Student: A tyrosine sits on a strand at this site on SecB, the preprotein translocase subunit from Fodinibius. How does the 88-residue minibinder meet it?

Target sequence: MSTEQSNPISFGLESFEVLSYSFEKPEKNIRKDRIGYNIQFRTGGNPDNNQFWIDIKATGQYGKQDPIVLGEIVTRSVFYLEDSETLFNEDGTITIPDQVITTLLSISYSTTRGAFATKAEGNILSEAIMPLVDPKQLLASRETE

Starting binder: NDADVEVDYDVDDDELTVIVEATFDDGETKTATGKFDVEFDDDDDYVQYLFIIHIPLDDGSHFPIAGRFDYDDDDDEDVEILGQARVQ

The predicted pose of the binder on its target:
Amino acid sequence: MSTEQSNPISFGLESFEVLSYSFEKPEKNIRKDRIGYNIQFRTGGNPDNNQFWIDIKATGQYGKQDPIVLGEIVTRSVFYLEDSETLFNEDGTITIPDQVITTLLSISYSTTRGAFATKAEGNILSEAIMPLVDPKQLLASRETE
Amino acid sequence: NDADVEVDYDVDDDELTVIVEATFDDGETKTATGKFDVEFDDDDDYVQYLFIIHIPLDDGSHFPIAGRFDYDDDDDEDVEILGQARVQ
Repeated sequence: MSTEQSNPISFGLESFEVLSYSFEKPEKNIRKDRIGYNIQFRTGGNPDNNQFWIDIKATGQYGKQDPIVLGEIVTRSVFYLEDSETLFNEDGTITIPDQVITTLLSISYSTTRGAFATKAEGNILSEAIMPLVDPKQLLASRETE
Repeated sequence: NDADVEVDYDVDDDELTVIVEATFDDGETKTATGKFDVEFDDDDDYVQYLFIIHIPLDDGSHFPIAGRFDYDDDDDEDVEILGQARVQ
């Protein structure tokens, strides 16, 4: 999906890869409605080839004080951002307009959610669907001054 | 419908542990622990990433807490919880 109107950036999803997946069968019965999720996002880019990627690590866990990891997936979504070299700062970081980055985060997370459900077929995590995420809420944690 | 959130964190052995406690309007508290990789390249001066901890609630829904982790090569560490989200 590409964003077309308020930002002159054409983009496309170039690739998606599951970098790793694991599941550890619990020793005791686990209620699926007691499974929590931790999501970590990392981003990067290369101005030489107009690439921007989002890595997601999603972990399903159970437990109150000493949580037990039930499963984990790591993915990489690579996007091609046309003419994006002007978005890179002198320190190597990239500044992407909010409307574009929310779309990229949504694509990456939704794809990861589907991949996780598929990898988890046959275990409890296939029934414990990762929650939806509001990308505007996530961007608020980045805080700009 | 709002929650007061308290956060503790620790970094040990390349892992960030974040413990959150949300206190809701009815006085109920819920806790969750997030564990996240803290990975440094030898040449990195600075690491920043975003995270979300989804606290499971009794009705099967989740309460999301979004945050940011900043780590400096000089052993400075900071975890900020920004935009305490409440899904309406």

Tutor: That is target Y37. Binder L50, I52 and H54, on strand 4, pair backbone to backbone with target F41, I39 and Y37. All structures and outcomes here are computed, with no measured affinities behind them. Each variant is built on and compared with the best design so far, the parent sequence.

Student: Does the binder variant D45→L/F51→D/G83→R weaken or strengthen binding?

Tutor: It sharply weakens predicted binding. In the parent, loop residue D45 has no lasting target contact, F51 grazes target I39, Q40 and L138, and G83 on strand 6 grazes target Q137. The variant has no reliable pose, and this result cannot separate the edits.

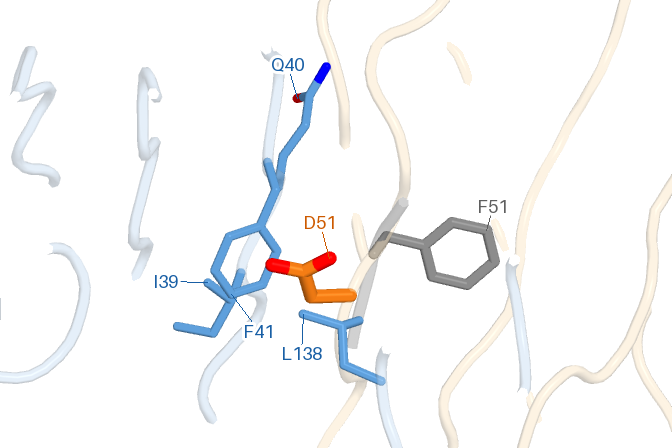
F51→D overlaid on the parent's pose near target I39, Q40, F41 and L138, with the old side chain gray, the new one orange and target residues blue. Here and below, any dashes link polar atoms that lie close in one sampled model; the text goes by what most predictions agree on, which may be fewer bonds.

Student: Would swapping the parent sequence for F51→D alone improve our hit?

Tutor: No, a large predicted setback. F51's light contacts hardly explain that, but it lies between two pairing residues, and aspartate, charged and a poor strand former, may destabilize strand 4.

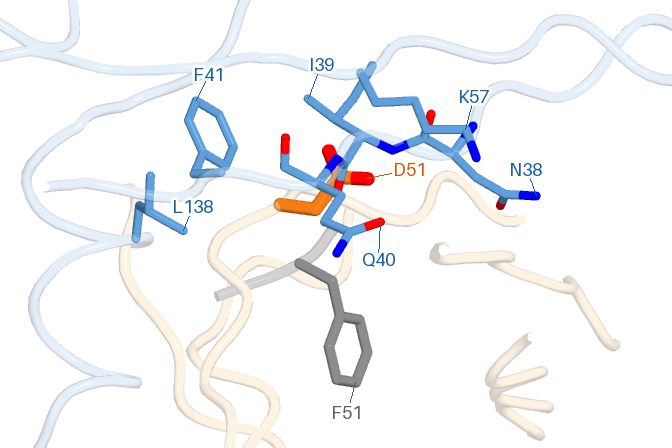
F51→D overlaid on the parent's pose near target N38, I39, Q40 and F41.

Student: Is D37→M worth synthesizing for tighter binding?

Tutor: No, it is predicted to bind far worse. Binder D37, on strand 3, makes backbone hydrogen bonds to target Q40 and R42 and a salt bridge with target K57. Neutral methionine cannot keep that bridge, which may be why no convincing pose emerges.

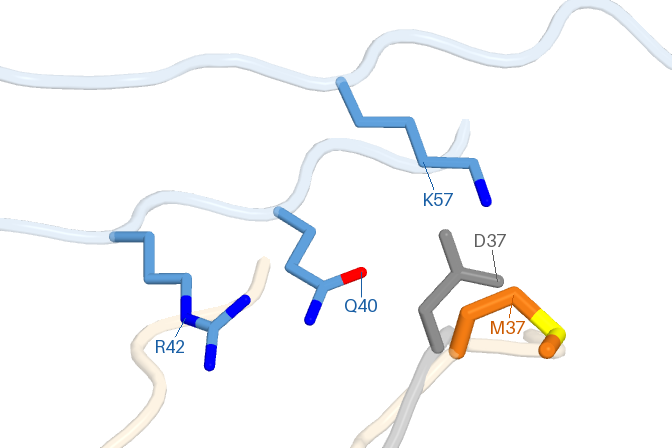
D37→M beside target Q40, R42 and K57.

Student: Does T33→M weaken or strengthen binding?

Tutor: It greatly weakens modelled binding. Binder T33, also on strand 3, rests against target P67 and makes backbone hydrogen bonds to target N38 and Q61. The variant's placement is uncertain; short, branched threonine may support this strand better than flexible methionine.

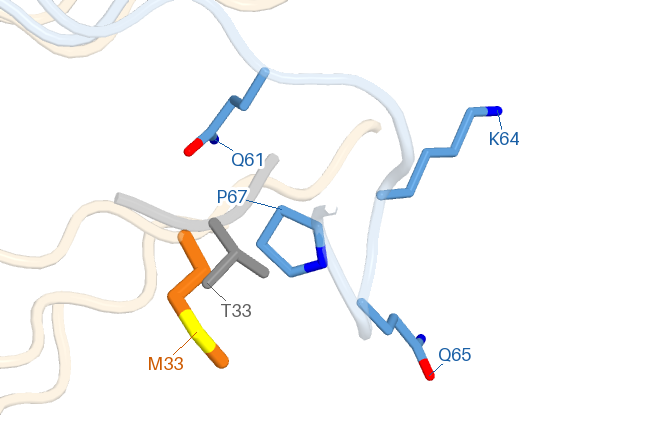
T33→M beside target Q61, K64, Q65 and P67.

Student: Would switching to F51→D/H54→M/Q84→S improve our hit?

Tutor: No, a major computed setback, with no settled pose. Binder H54 lies against target Y37 and P131, while Q84 on strand 6 has no regular partner. F51→D is damaging alone, so this says little about the other edits.

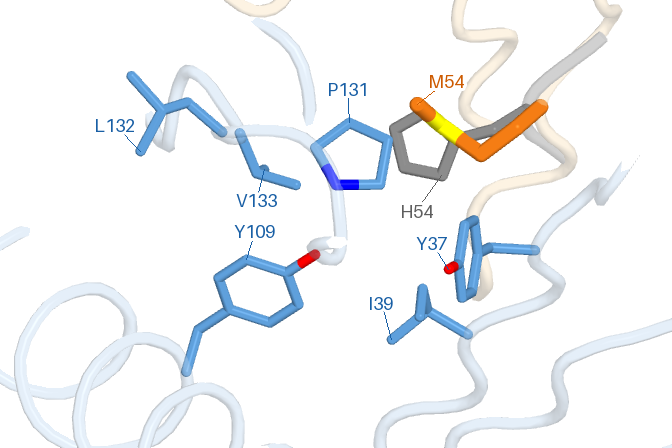
H54→M overlaid on the parent's pose near target Y37, I39, Y109 and P131.

Student: Is I53→Y worth making?

Tutor: No, its expected binding is much poorer. Binder I53 only brushes target Y37 and N38, so lost contacts explain little. A bulky ring might disturb the packing around strand 4, though there is no dependable pose to check.

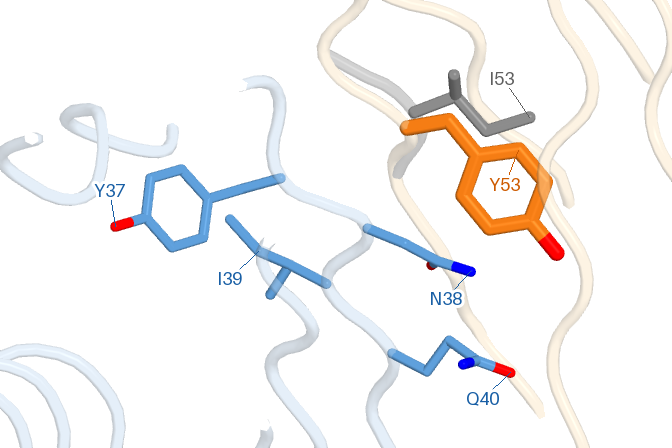
I53→Y beside target Y37, N38, I39 and Q40.

Student: Does F51→D/R68→E/G83→R loosen or tighten binding?

Tutor: It loosens predicted binding severely. Binder R68, on strand 5, only skims target S141, R142 and E143. The variant cannot be placed reliably, and F51→D could again account for the loss.

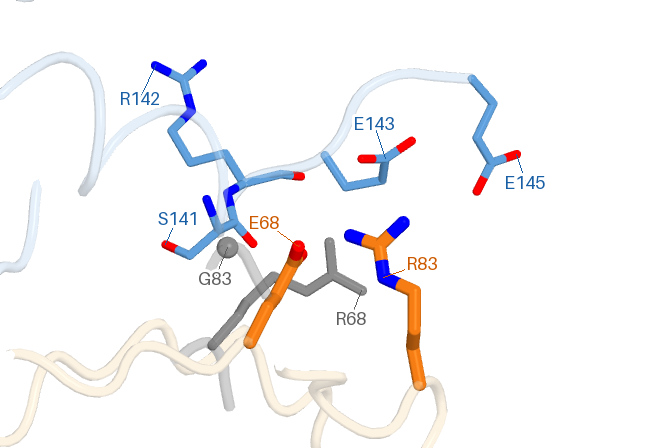
R68→E/G83→R overlaid on the parent's pose near target S141, R142 and E143.

Student: Would V38→I/P56→R/A85→G improve on the parent sequence?

Tutor: No, a large modelled setback, with the pose unresolved. Binder V38, in a loop, grazes target R42, and A85 on strand 6 grazes target Q137. P56, on strand 4, nestles against target R34, I35 and G36. Arginine there might repel R34, but no edit is isolated.

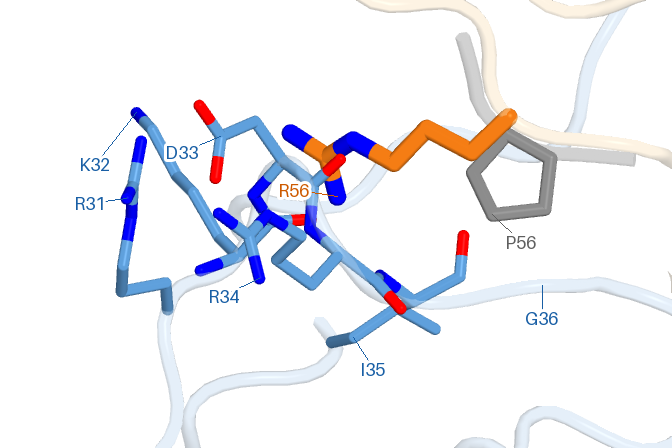
P56→R overlaid on the parent's pose near target D33, R34, I35 and G36.

Student: Does T33→E merit synthesis?

Tutor: No, computed binding is far worse, and no trustworthy pose appears. Like methionine, glutamate is longer than threonine and lacks its branching beside the backbone, so shape may matter near target P67.

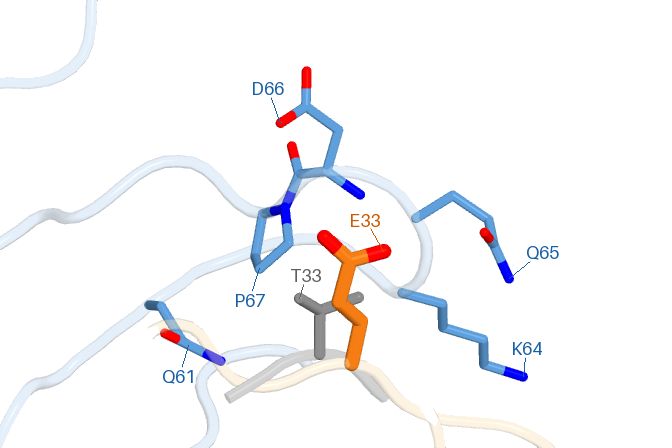
T33→E beside target Q61, K64, D66 and P67.

Student: Does H54→M/R68→E/G83→R weaken or strengthen binding?

Tutor: It strengthens predicted binding and becomes the parent sequence. Binder M54 keeps histidine's contacts and also reaches hydrophobic target I39. E68 forms a salt bridge with target R142, replacing a like charge, while R83 just brushes target S141. Elsewhere, binder Y46 meets target R42 and binder Y49 leaves target Q40. Better packing and charge pairing are plausible causes, but the credit cannot be divided.

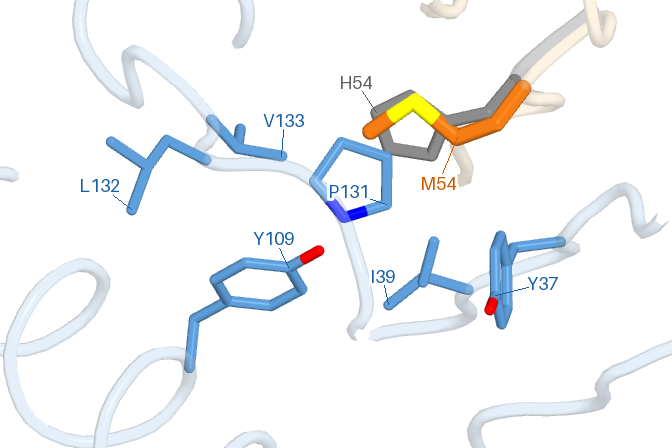
H54→M beside target Y37, I39, Y109 and P131.

Student: Would moving to Y49→D/M54→Q/L57→H improve our hit?

Tutor: No, a steep predicted decline, without a credible pose. On the parent's strand 4, Y49 leans on target R42 and L57 grazes target D33. Polar glutamine may suit target Y37, I39 and P131 less well than M54 does, though any of these edits could contribute.

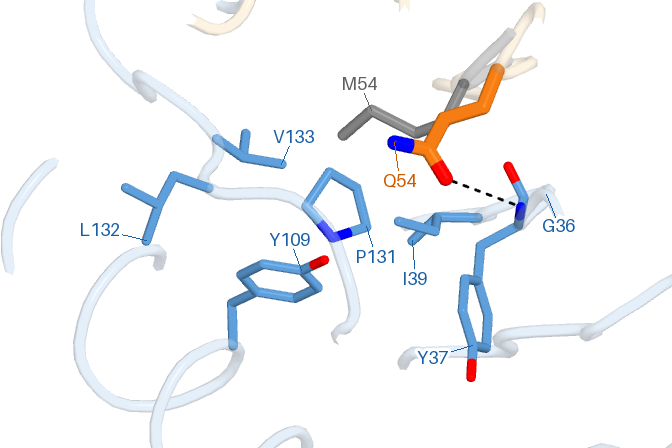
M54→Q beside target Y37, I39, Y109 and P131.

Student: Is P64→A worth synthesizing for tighter binding?

Tutor: Yes, likely: modelled binding is far better, and the edit carries forward. Binder P64, on strand 5, has no persistent target contact, whereas alanine sits against target L138. Binder M54 now reaches target Y109, and R83 hydrogen bonds to target A140's backbone, although binder T33 and Y46 lose target N38 and R42, respectively. Removing proline's backbone constraint may let the sheet settle against the target.

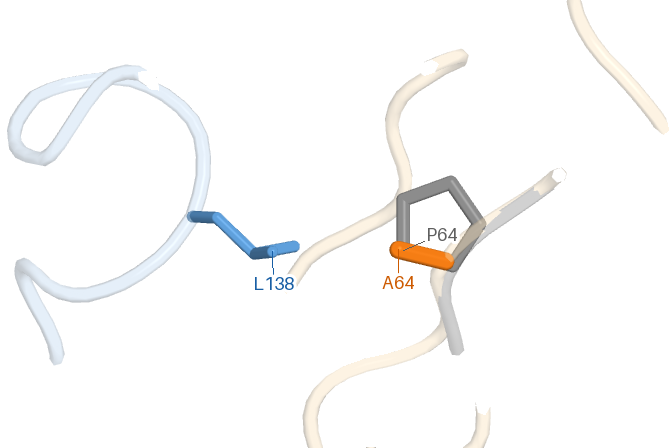
P64→A beside target L138.

Student: Does A64→I weaken or strengthen binding?

Tutor: It weakens computed binding. Although larger, isoleucine makes only glancing contact with target L138. Binder T33 regains its bond to target N38, but R83 loses its bond to target A140, and A85 loses target Q137. This spot seems to favor a small side chain.

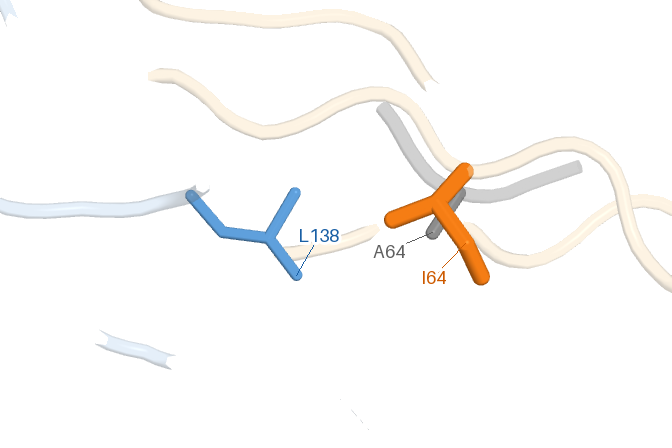
A64→I beside target L138.

Student: Would F36→V/L82→F/A85→W give us a better hit?

Tutor: No, a large predicted setback. On binder strand 6, F82 meets target L138, L139 and A140, where leucine has no stable contact, and W85 keeps target Q137. On strand 3, V36 keeps target Q40 but loses N38. Despite gains elsewhere, including binder E39's salt bridge with target R42, M54 loses target Y109 and A64 loses target L138. The bigger rings may displace more useful packing, or losing F36 may be costly.

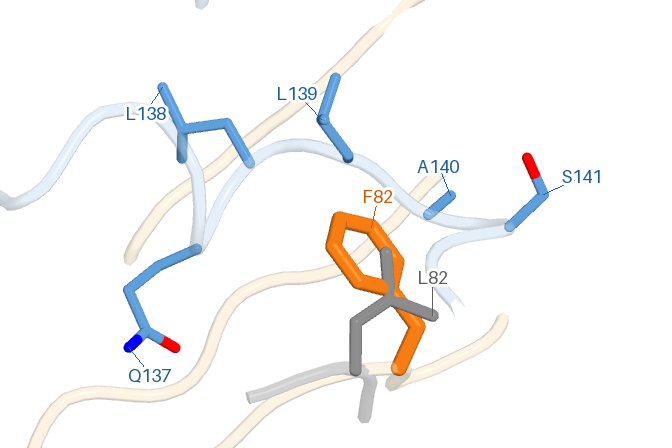
L82→F beside target L138, L139 and A140.

Student: Is D44→E/D75→G/I81→L worth making?

Tutor: Yes, it is expected to bind better, and it becomes the parent sequence. Binder position 44 is in a loop, 75 and 81 are on strand 6, and none holds a target contact before or after. Binder D37 gains packing against target K57, while Y49 loses target R42. The contacts leave this improvement largely unexplained.

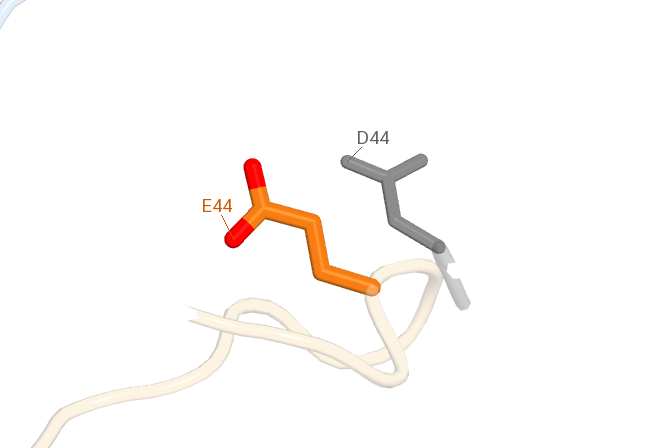
D44→E with the old binder overlaid on the new pose and no target residue near enough to draw.

Student: Does P56→L weaken or strengthen binding?

Tutor: It greatly weakens predicted binding. Leucine keeps target R34 but loses I35 and G36. Binder Y49 regains target R42, but T33 loses hydrogen bonds to target K64 and Q65, and D37 loses its packing against target K57. Proline's rigid ring may hold this part of strand 4 in place.

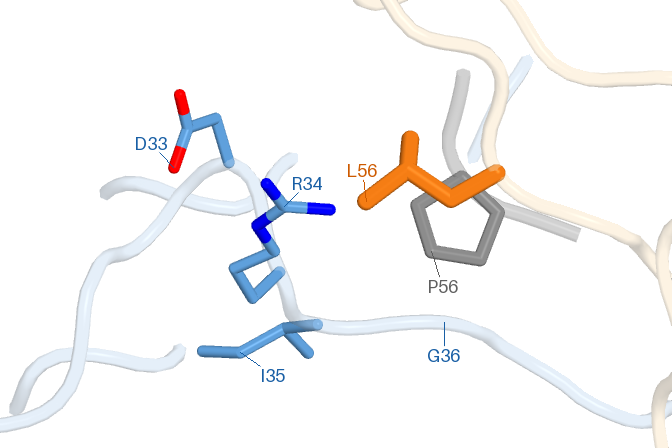
P56→L beside target D33, R34, I35 and G36.

Student: Which design is best overall?

Tutor: The one carrying D44→E/H54→M/P64→A/R68→E/D75→G/I81→L/G83→R. It has a confidently modelled interface and is predicted to bind far better than the start.

Final binder: NDADVEVDYDVDDDELTVIVEATFDDGETKTATGKFDVEFDDDEDYVQYLFIIMIPLDDGSHFAIAGEFDYDDDGDEDVELLRQARVQ

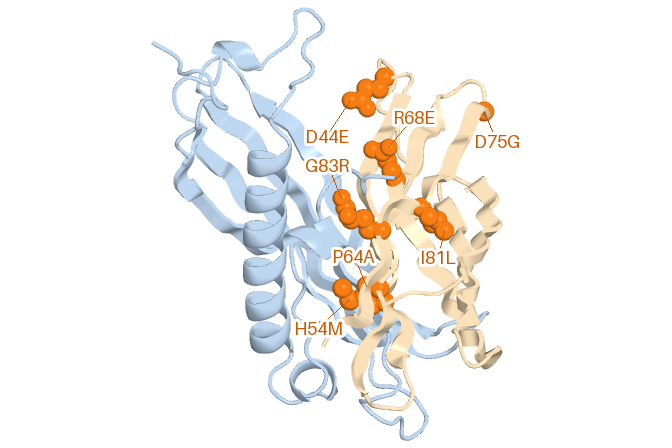
The final complex, with the target pale blue, the binder pale orange and side chains that differ from the start as orange spheres.

Student: So what does this target want from a binder?

Tutor: The predictions favor a strand paired with target Y37, I39 and F41, carrying hydrophobic side chains at binder L50, I52 and M54, with F51 and I53 retained. Around it, they favor compact T33 near target P67, proline at 56 against target R34 to G36, and acidic D37 and E39 facing target K57 and R42. Small A64 suits target L138. Binder R83 hydrogen bonds to the backbone of target A140 and R142, though its benefit, like those of M54 and E68, appears only in combination.

They disfavor aspartate at binder position 51, tyrosine at 53, long side chains at 33, methionine at 37, leucine at 56, and proline or isoleucine at 64.